# Residue replacements in a minibinder for ABC-three component system middle component 6

The target is ABC-three component system middle component 6, from an unclassified Microbacterium.

Target sequence: MILPDKYTPASDSLLGQGAQMLADRPTDESTVSETWVRFSARYPDAPFDRFLEAMSLLFMLGAVRFELGTLRWSTHEA

Starting binder sequence: MSKKSKEEIIKILKELIEFIKEVFEEAIKELKERKKKADEDEIVKEKIEESEKSVERGYKKVIKNIKKFLEAVEKELEN

A model of the two together, with the target as the first chain:
């Protein structure tokens, strides 16, 4: 479920998981492996395709891009 | 939805496919590097190989879904 609702709490929704991934970003840059490890720690039952769905959401929002072998996170937070 | 808006959505979806491919390739590269470091530990190597298969399945599923959406938008553009 992309959005939280009565039967899908925010922690199980794609939007909620993407928002948490963005909130958890450590610096302007991280490796794919570091990001996957952190996502898996928060969502131990989430498979890799769920991770890619969350990454897709953040990419489409302009929050992350891939550059020079790493993920680059947006610093424009306000 | 205008023709121009549909063309921009198609462009973004193609860029998304490339982004997901890059993420996938980096994930696989890291797993292969860890497998080399595991050299003689067959239990660790089997775990890494299971992870490779899971990553490949997840990639194929996500790419298939994005391409299905891309094809639907392209079909609407023909109308």
């Amino acid at each position: 479920m992309i959005l939280p609702d009565k039967y899908t709490p925010a922690s199980d929704s794609l939007l909620g998981q993407g928002a948490q991934m963005l909130a958890d970003r450590p610096t302007d840059e991280s490796t794919v492996s570091e990001t996957w490890v952190r996502f898996s720690a928060r969502y131990p039952d989430a498979p890799f395709d769920r991770f890619l769905e969350a990454m897709s959401l953040l990419f489409m929002l302009g929050a992350v891009r891939f550059e020079l072998g790493t993920l680059r996170w947006s610093t424009h937070e306000a | 939805m205008s023709k121009k808006s549909k063309e921009e959505i198609i462009k973004i979806l193609k860029e998304l496919i490339e982004f997901i491919k890059e993420v996938f390739e980096e994930a696989i590269k890291e797993l292969k590097e860890r497998k080399k470091k595991a050299d003689e530990d067959e239990i660790v190597k089997e775990k890494i190989e299971e992870s490779e298969k899971s990553v490949e399945r997840g990639y194929k599923k996500v790419i298939k879904n994005i391409k299905k959406f891309l094809e639907a938008v392209e079909k609407e553009l023909e109308n």

All structures and binding changes described here are computed predictions, not laboratory measurements.

## Mutant 1: V23->T

V23->T likely makes a poorer binder than the starting design, which remains the best design so far. In the binder's first helix, V23 rests against target V32 and L52. Threonine keeps both and adds target F48 and F51, while contacts shift elsewhere along the helix. These partners are all nonpolar, so burying a hydroxyl among them may cost more than the added contacts return.

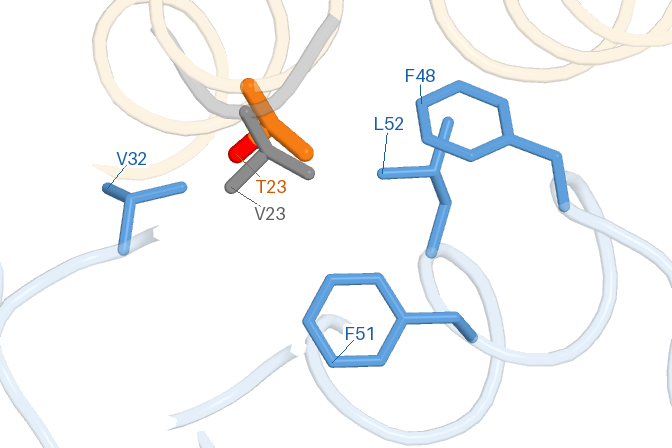
V23->T near target V32, F48, F51 and L52 (blue), with the old side chain gray, the new one orange and the old binder laid onto the new pose. Each close-up shows one of several predicted models, with close polar atoms joined by dashes; only those that persist from model to model count as bonds in the text.

## Mutant 2: I12->K

For I12->K, we'd expect stronger binding than for the best design so far. On the first helix, I12 only grazes target M60, whereas lysine lies against both F59 and M60. Its long carbon chain may cover these residues while its charged tip stays in water. Binder V23 loses target L52 and binder A27 loses target F48, but the replacement is kept.

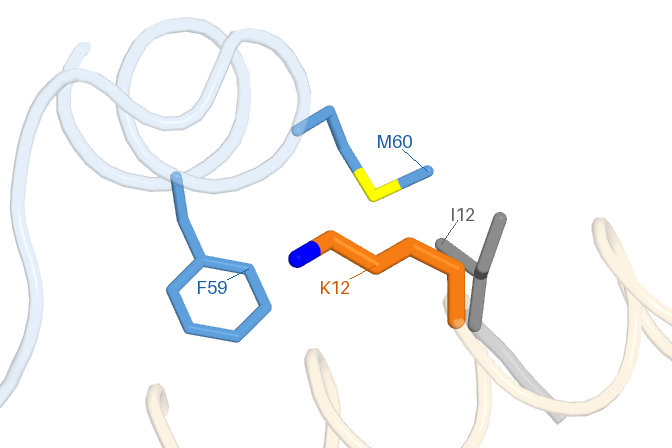
I12->K beside target F59 and M60.

## Mutant 3: L16->Y

With L16->Y, predicted affinity falls far below that of the best design so far. Binder L16, in the first helix, nestles against target S56, F59 and M60. The mutant has no reliable bound structure, perhaps because tyrosine's rigid ring is too large for this space.

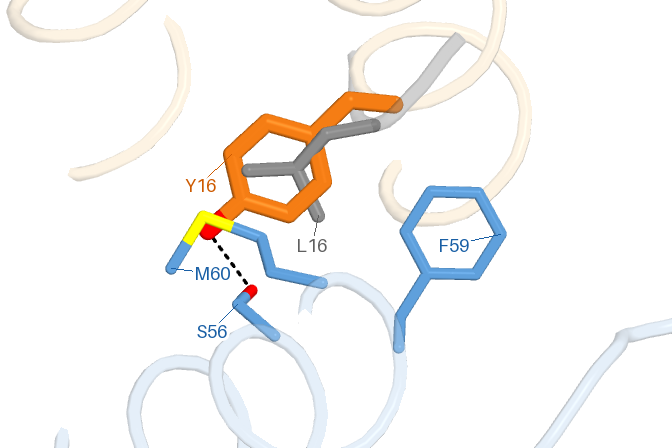
L16->Y with target S56, F59 and M60.

## Mutant 4: L16->D

Per the model, L16->D probably lowers affinity sharply, and the binder can no longer be placed with confidence. Aspartate would put a short, charged group where leucine meets target F59 and M60. Together with the tyrosine result, this suggests that both shape and nonpolar character matter here. L16 stays.

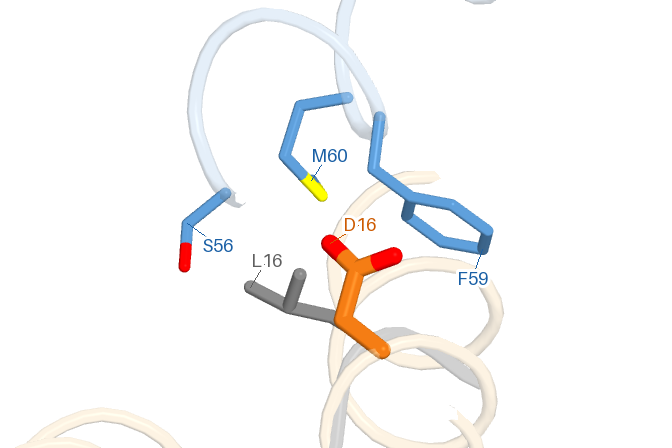
L16->D laid onto the earlier design's pose, with target S56, F59 and M60.

## Mutant 5: E22->R

Introduce E22->R and what you get is no real shift in predicted binding. Either side chain leans on target F66 from the first helix, so charge seems to matter little here. Binder V23 and A27 regain target L52 and F48, respectively, without evident benefit, and the replacement is not kept.

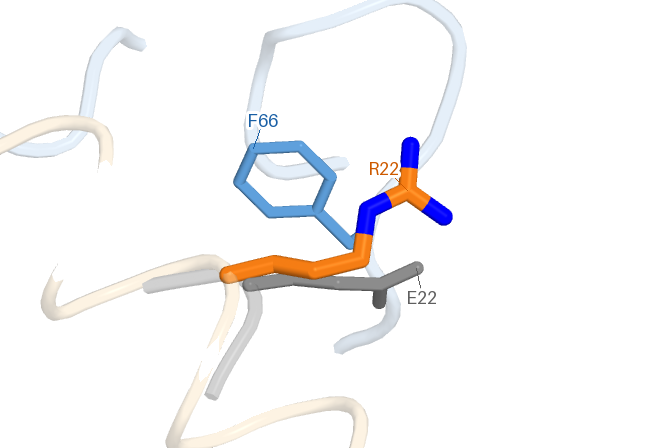
E22->R next to target F66.

## Mutant 6: A27->I, G58->R and Y59->L

The mutant combining A27->I, G58->R and Y59->L should bind far less avidly than the best design so far. Beforehand, binder A27 skims target V32 and F48. On the second helix, G58 skims target D49 and L52, and Y59 skims L52. No dependable complex emerges afterward, and this mutant alone cannot tell us which replacement is responsible.

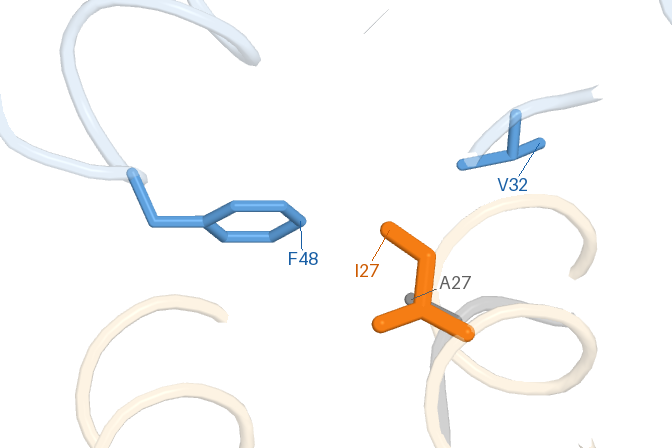
A27->I laid onto the earlier design's pose, with target V32 and F48.

## Mutant 7: G58->L

G58->L likely gives a much poorer binder than the best design so far. Glycine makes only glancing contact with target D49 and L52, yet with leucine the binding arrangement becomes uncertain. Having no side chain here may be what lets the second helix approach the target.

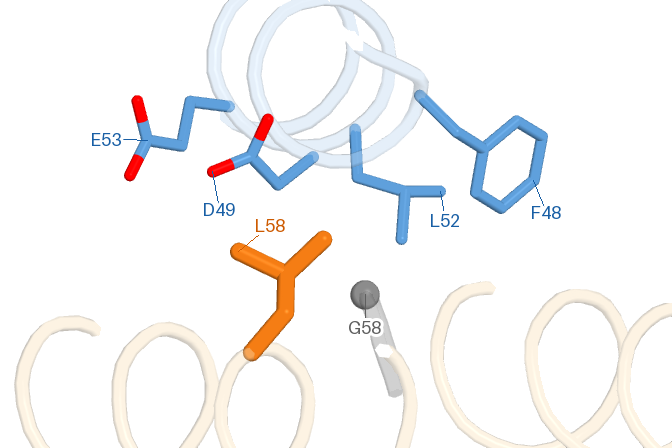
G58->L with target F48, D49, L52 and E53.

## Mutant 8: E15->L

For E15->L, we'd expect binding on par with the best design so far. Both residues touch target F59 from the first helix, and binder A27 recovers its contact with target F48. A greasier side chain apparently adds little here, so E15 stays.

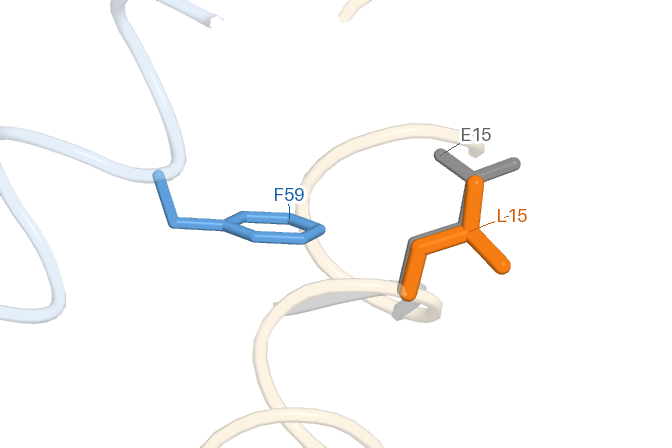
E15->L beside target F59.

## Mutant 9: Y59->R

With Y59->R, predicted affinity drops steeply, and no trustworthy pose remains. Binder Y59 only brushes target L52, so its contacts do not explain the loss. The ring may instead support the binder's own fold.

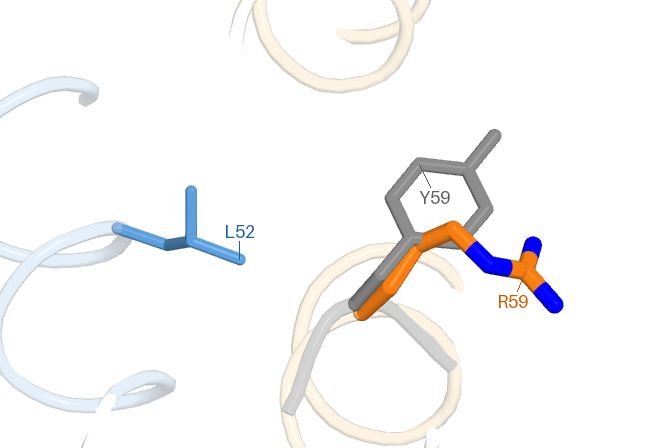
Y59->R with target L52.

## Mutant 10: E26->R

According to the model, E26->R probably lowers affinity relative to the best design so far. This first-helix position touches target V32 and F66 both before and after, so the contacts offer no explanation. The reversed charge or extra length could be responsible.

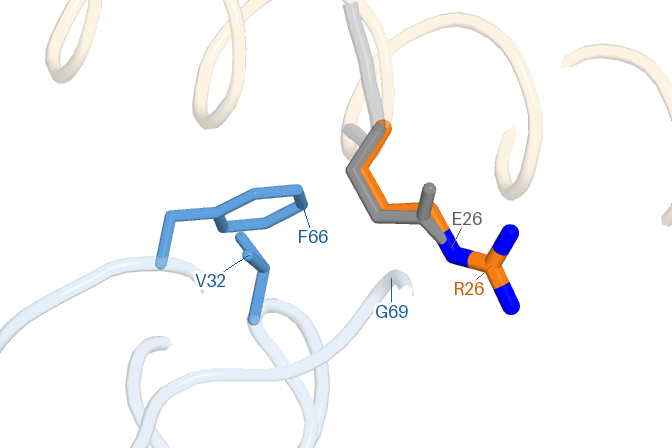
E26->R near target V32, F66 and G69.

## Mutant 11: G58->K

Introduce G58->K and you get a large decline in predicted binding, with no convincing placement on the target. Lysine could in principle pair with nearby target D49, but it fares as leucine does. Lack of room seems to outweigh any charge attraction.

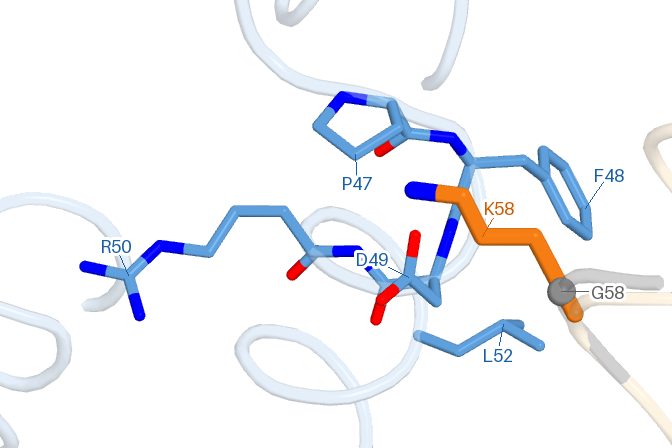
G58->K laid onto the earlier design's pose, with target P47, F48, D49, R50 and L52.

## Mutant 12: F69->L

The F69->L mutant should bind more avidly than the best design so far, and it is carried forward. Neither residue at this second-helix position makes lasting contact with the target. The benefit is presumably indirect, perhaps through how the binder's helices fit together.

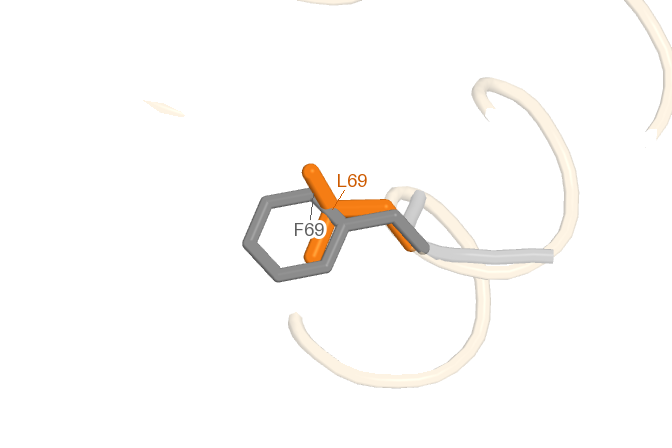
F69->L, with no target residue close enough to draw.

## Mutant 13: E22->N, K37->A and V55->L

E22->N, K37->A and V55->L together likely make a better binder than the best design so far, and all three are kept. Binder position 22 still meets target F66, while position 37, also on the first helix, has no steady partner either way. On the second helix, leucine takes over valine's contact with target F48. It might cover that ring more fully, but no single replacement can be credited.

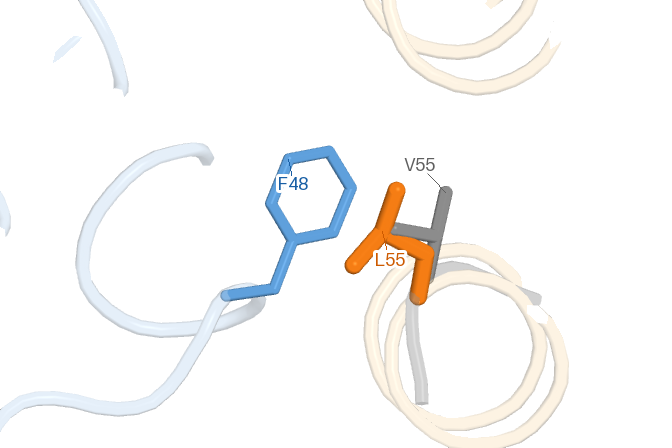
V55->L beside target F48.

## Mutant 14: L16->E, F19->D and L55->V

With L16->E, F19->D and L55->V, computed affinity falls far below that of the best design so far. Binder F19 normally reaches from the first helix to target M55, F59, V64, R65, F66 and L71. Charges here and at position 16 would face a largely nonpolar surface, plausibly explaining why no reliable complex is found. The return to valine opposite target F48 cannot be judged separately.

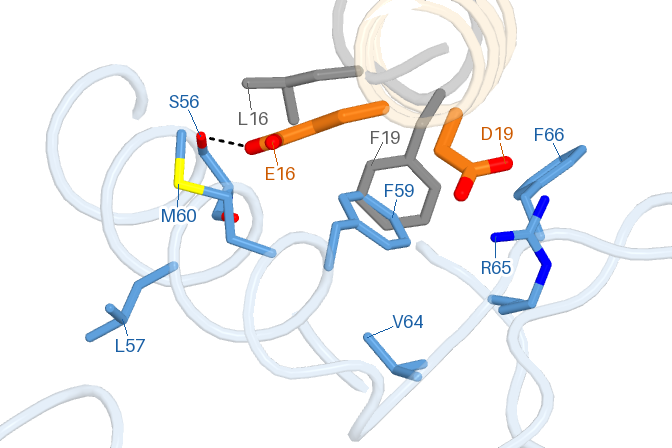
F19->D and L16->E with target S56, L57, F59, M60, V64, R65 and F66.

## Mutant 15: G58->A

For G58->A, we'd expect weaker binding than for the best design so far. Alanine presses against target F48 and D49, where glycine only grazes D49 and L52. The loss is milder than with leucine or lysine, consistent with a tight gap that even a methyl group crowds.

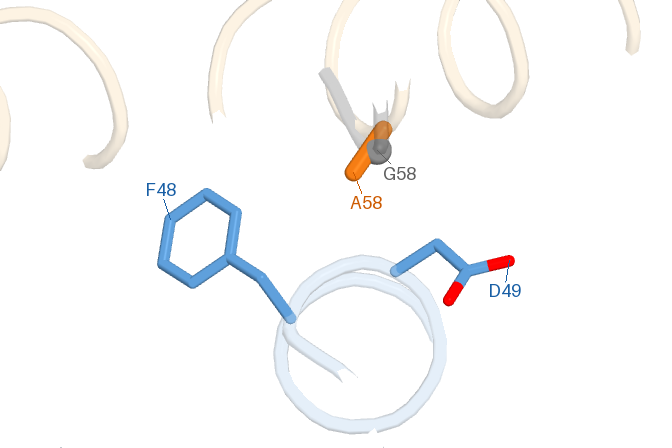
G58->A beside target F48 and D49.

## Mutant 16: Y59->D

Per the model, Y59->D probably weakens binding greatly, leaving the bound arrangement in doubt. Binder Y59 now lightly touches target F48 and L52, which hardly accounts for so large a loss. Since both arginine and aspartate fare badly, losing the ring may matter more than the sign of the charge.

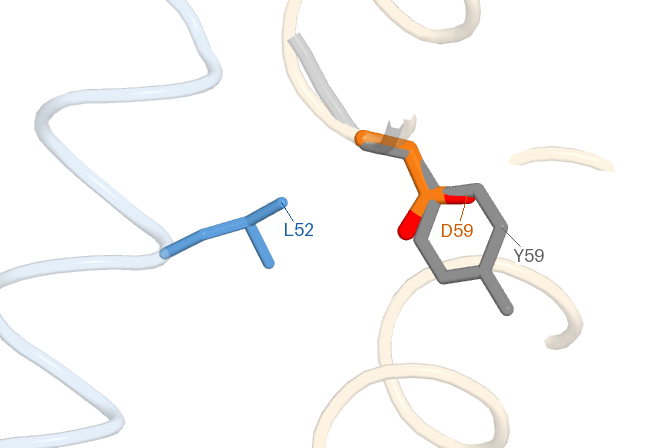
Y59->D with target L52.

## Mutant 17: G58->L

Introduce G58->L into the updated best design so far and you again get a steep decline in predicted binding. Glycine's light contact with target D49 and L52 gives way to an unresolved pose. The replacements adopted since the earlier attempt apparently create no extra room.

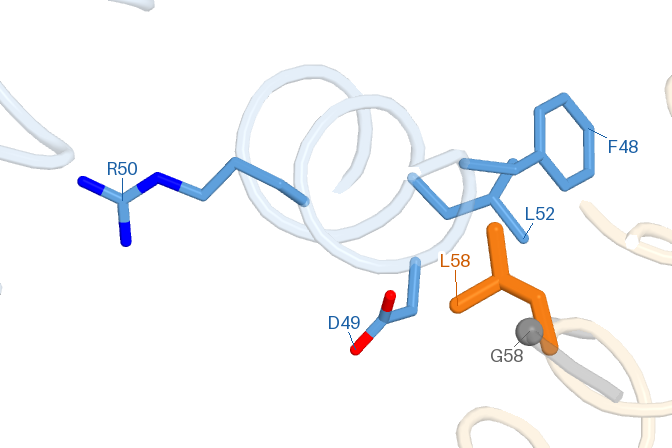
G58->L laid onto the earlier design's pose, with target F48, D49, R50 and L52.

## The design with I12->K, E22->N, K37->A, V55->L and F69->L

Mutant 13 is the best design overall. It is predicted to bind far better than the starting design, and its interface is modelled with confidence.

Final binder sequence: MSKKSKEEIIKKLKELIEFIKNVFEEAIKELKERKKAADEDEIVKEKIEESEKSLERGYKKVIKNIKKLLEAVEKELEN

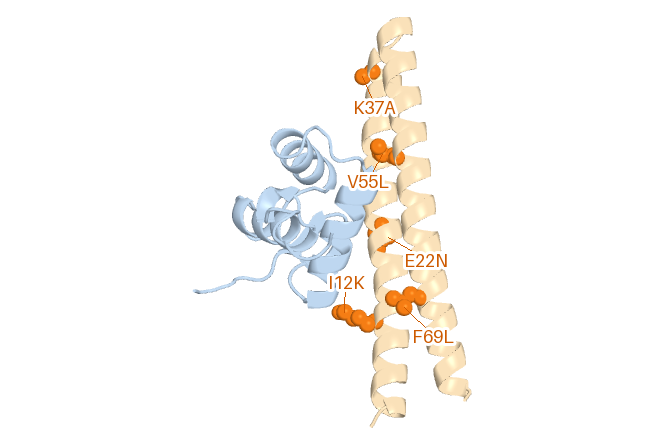
The whole final complex, with the target pale blue, the binder pale orange and side chains that differ from the start as orange spheres.

## What this target wants from a binder

The predictions favor a nonpolar stripe along the binder's first helix. L16 covers target S56, F59 and M60, while F19 spans the patch around target M55, F59 and F66. Binder I20, never varied, lies on target L52 and S56, and V23 meets target V32 and L52. Avoid tyrosine or aspartate at binder position 16 and threonine at 23. Charge at 19 also looks risky, though it is tested only in combination.

Around that stripe, polar side chains fit well. Lysine is favored over isoleucine at binder position 12, and glutamate over arginine at 26. Positions 15 and 22 are more forgiving.

On the second helix, the favored design sets L55 against target F48 and V62 against target D49 and L52, while K61 forms a salt bridge with target D49. Away from the interface, leucine is preferred to phenylalanine at binder position 69. Despite their sparse contacts, binder G58 and Y59 are strongly favored: avoid any side chain at 58, and avoid trading the ring at 59 for a charge.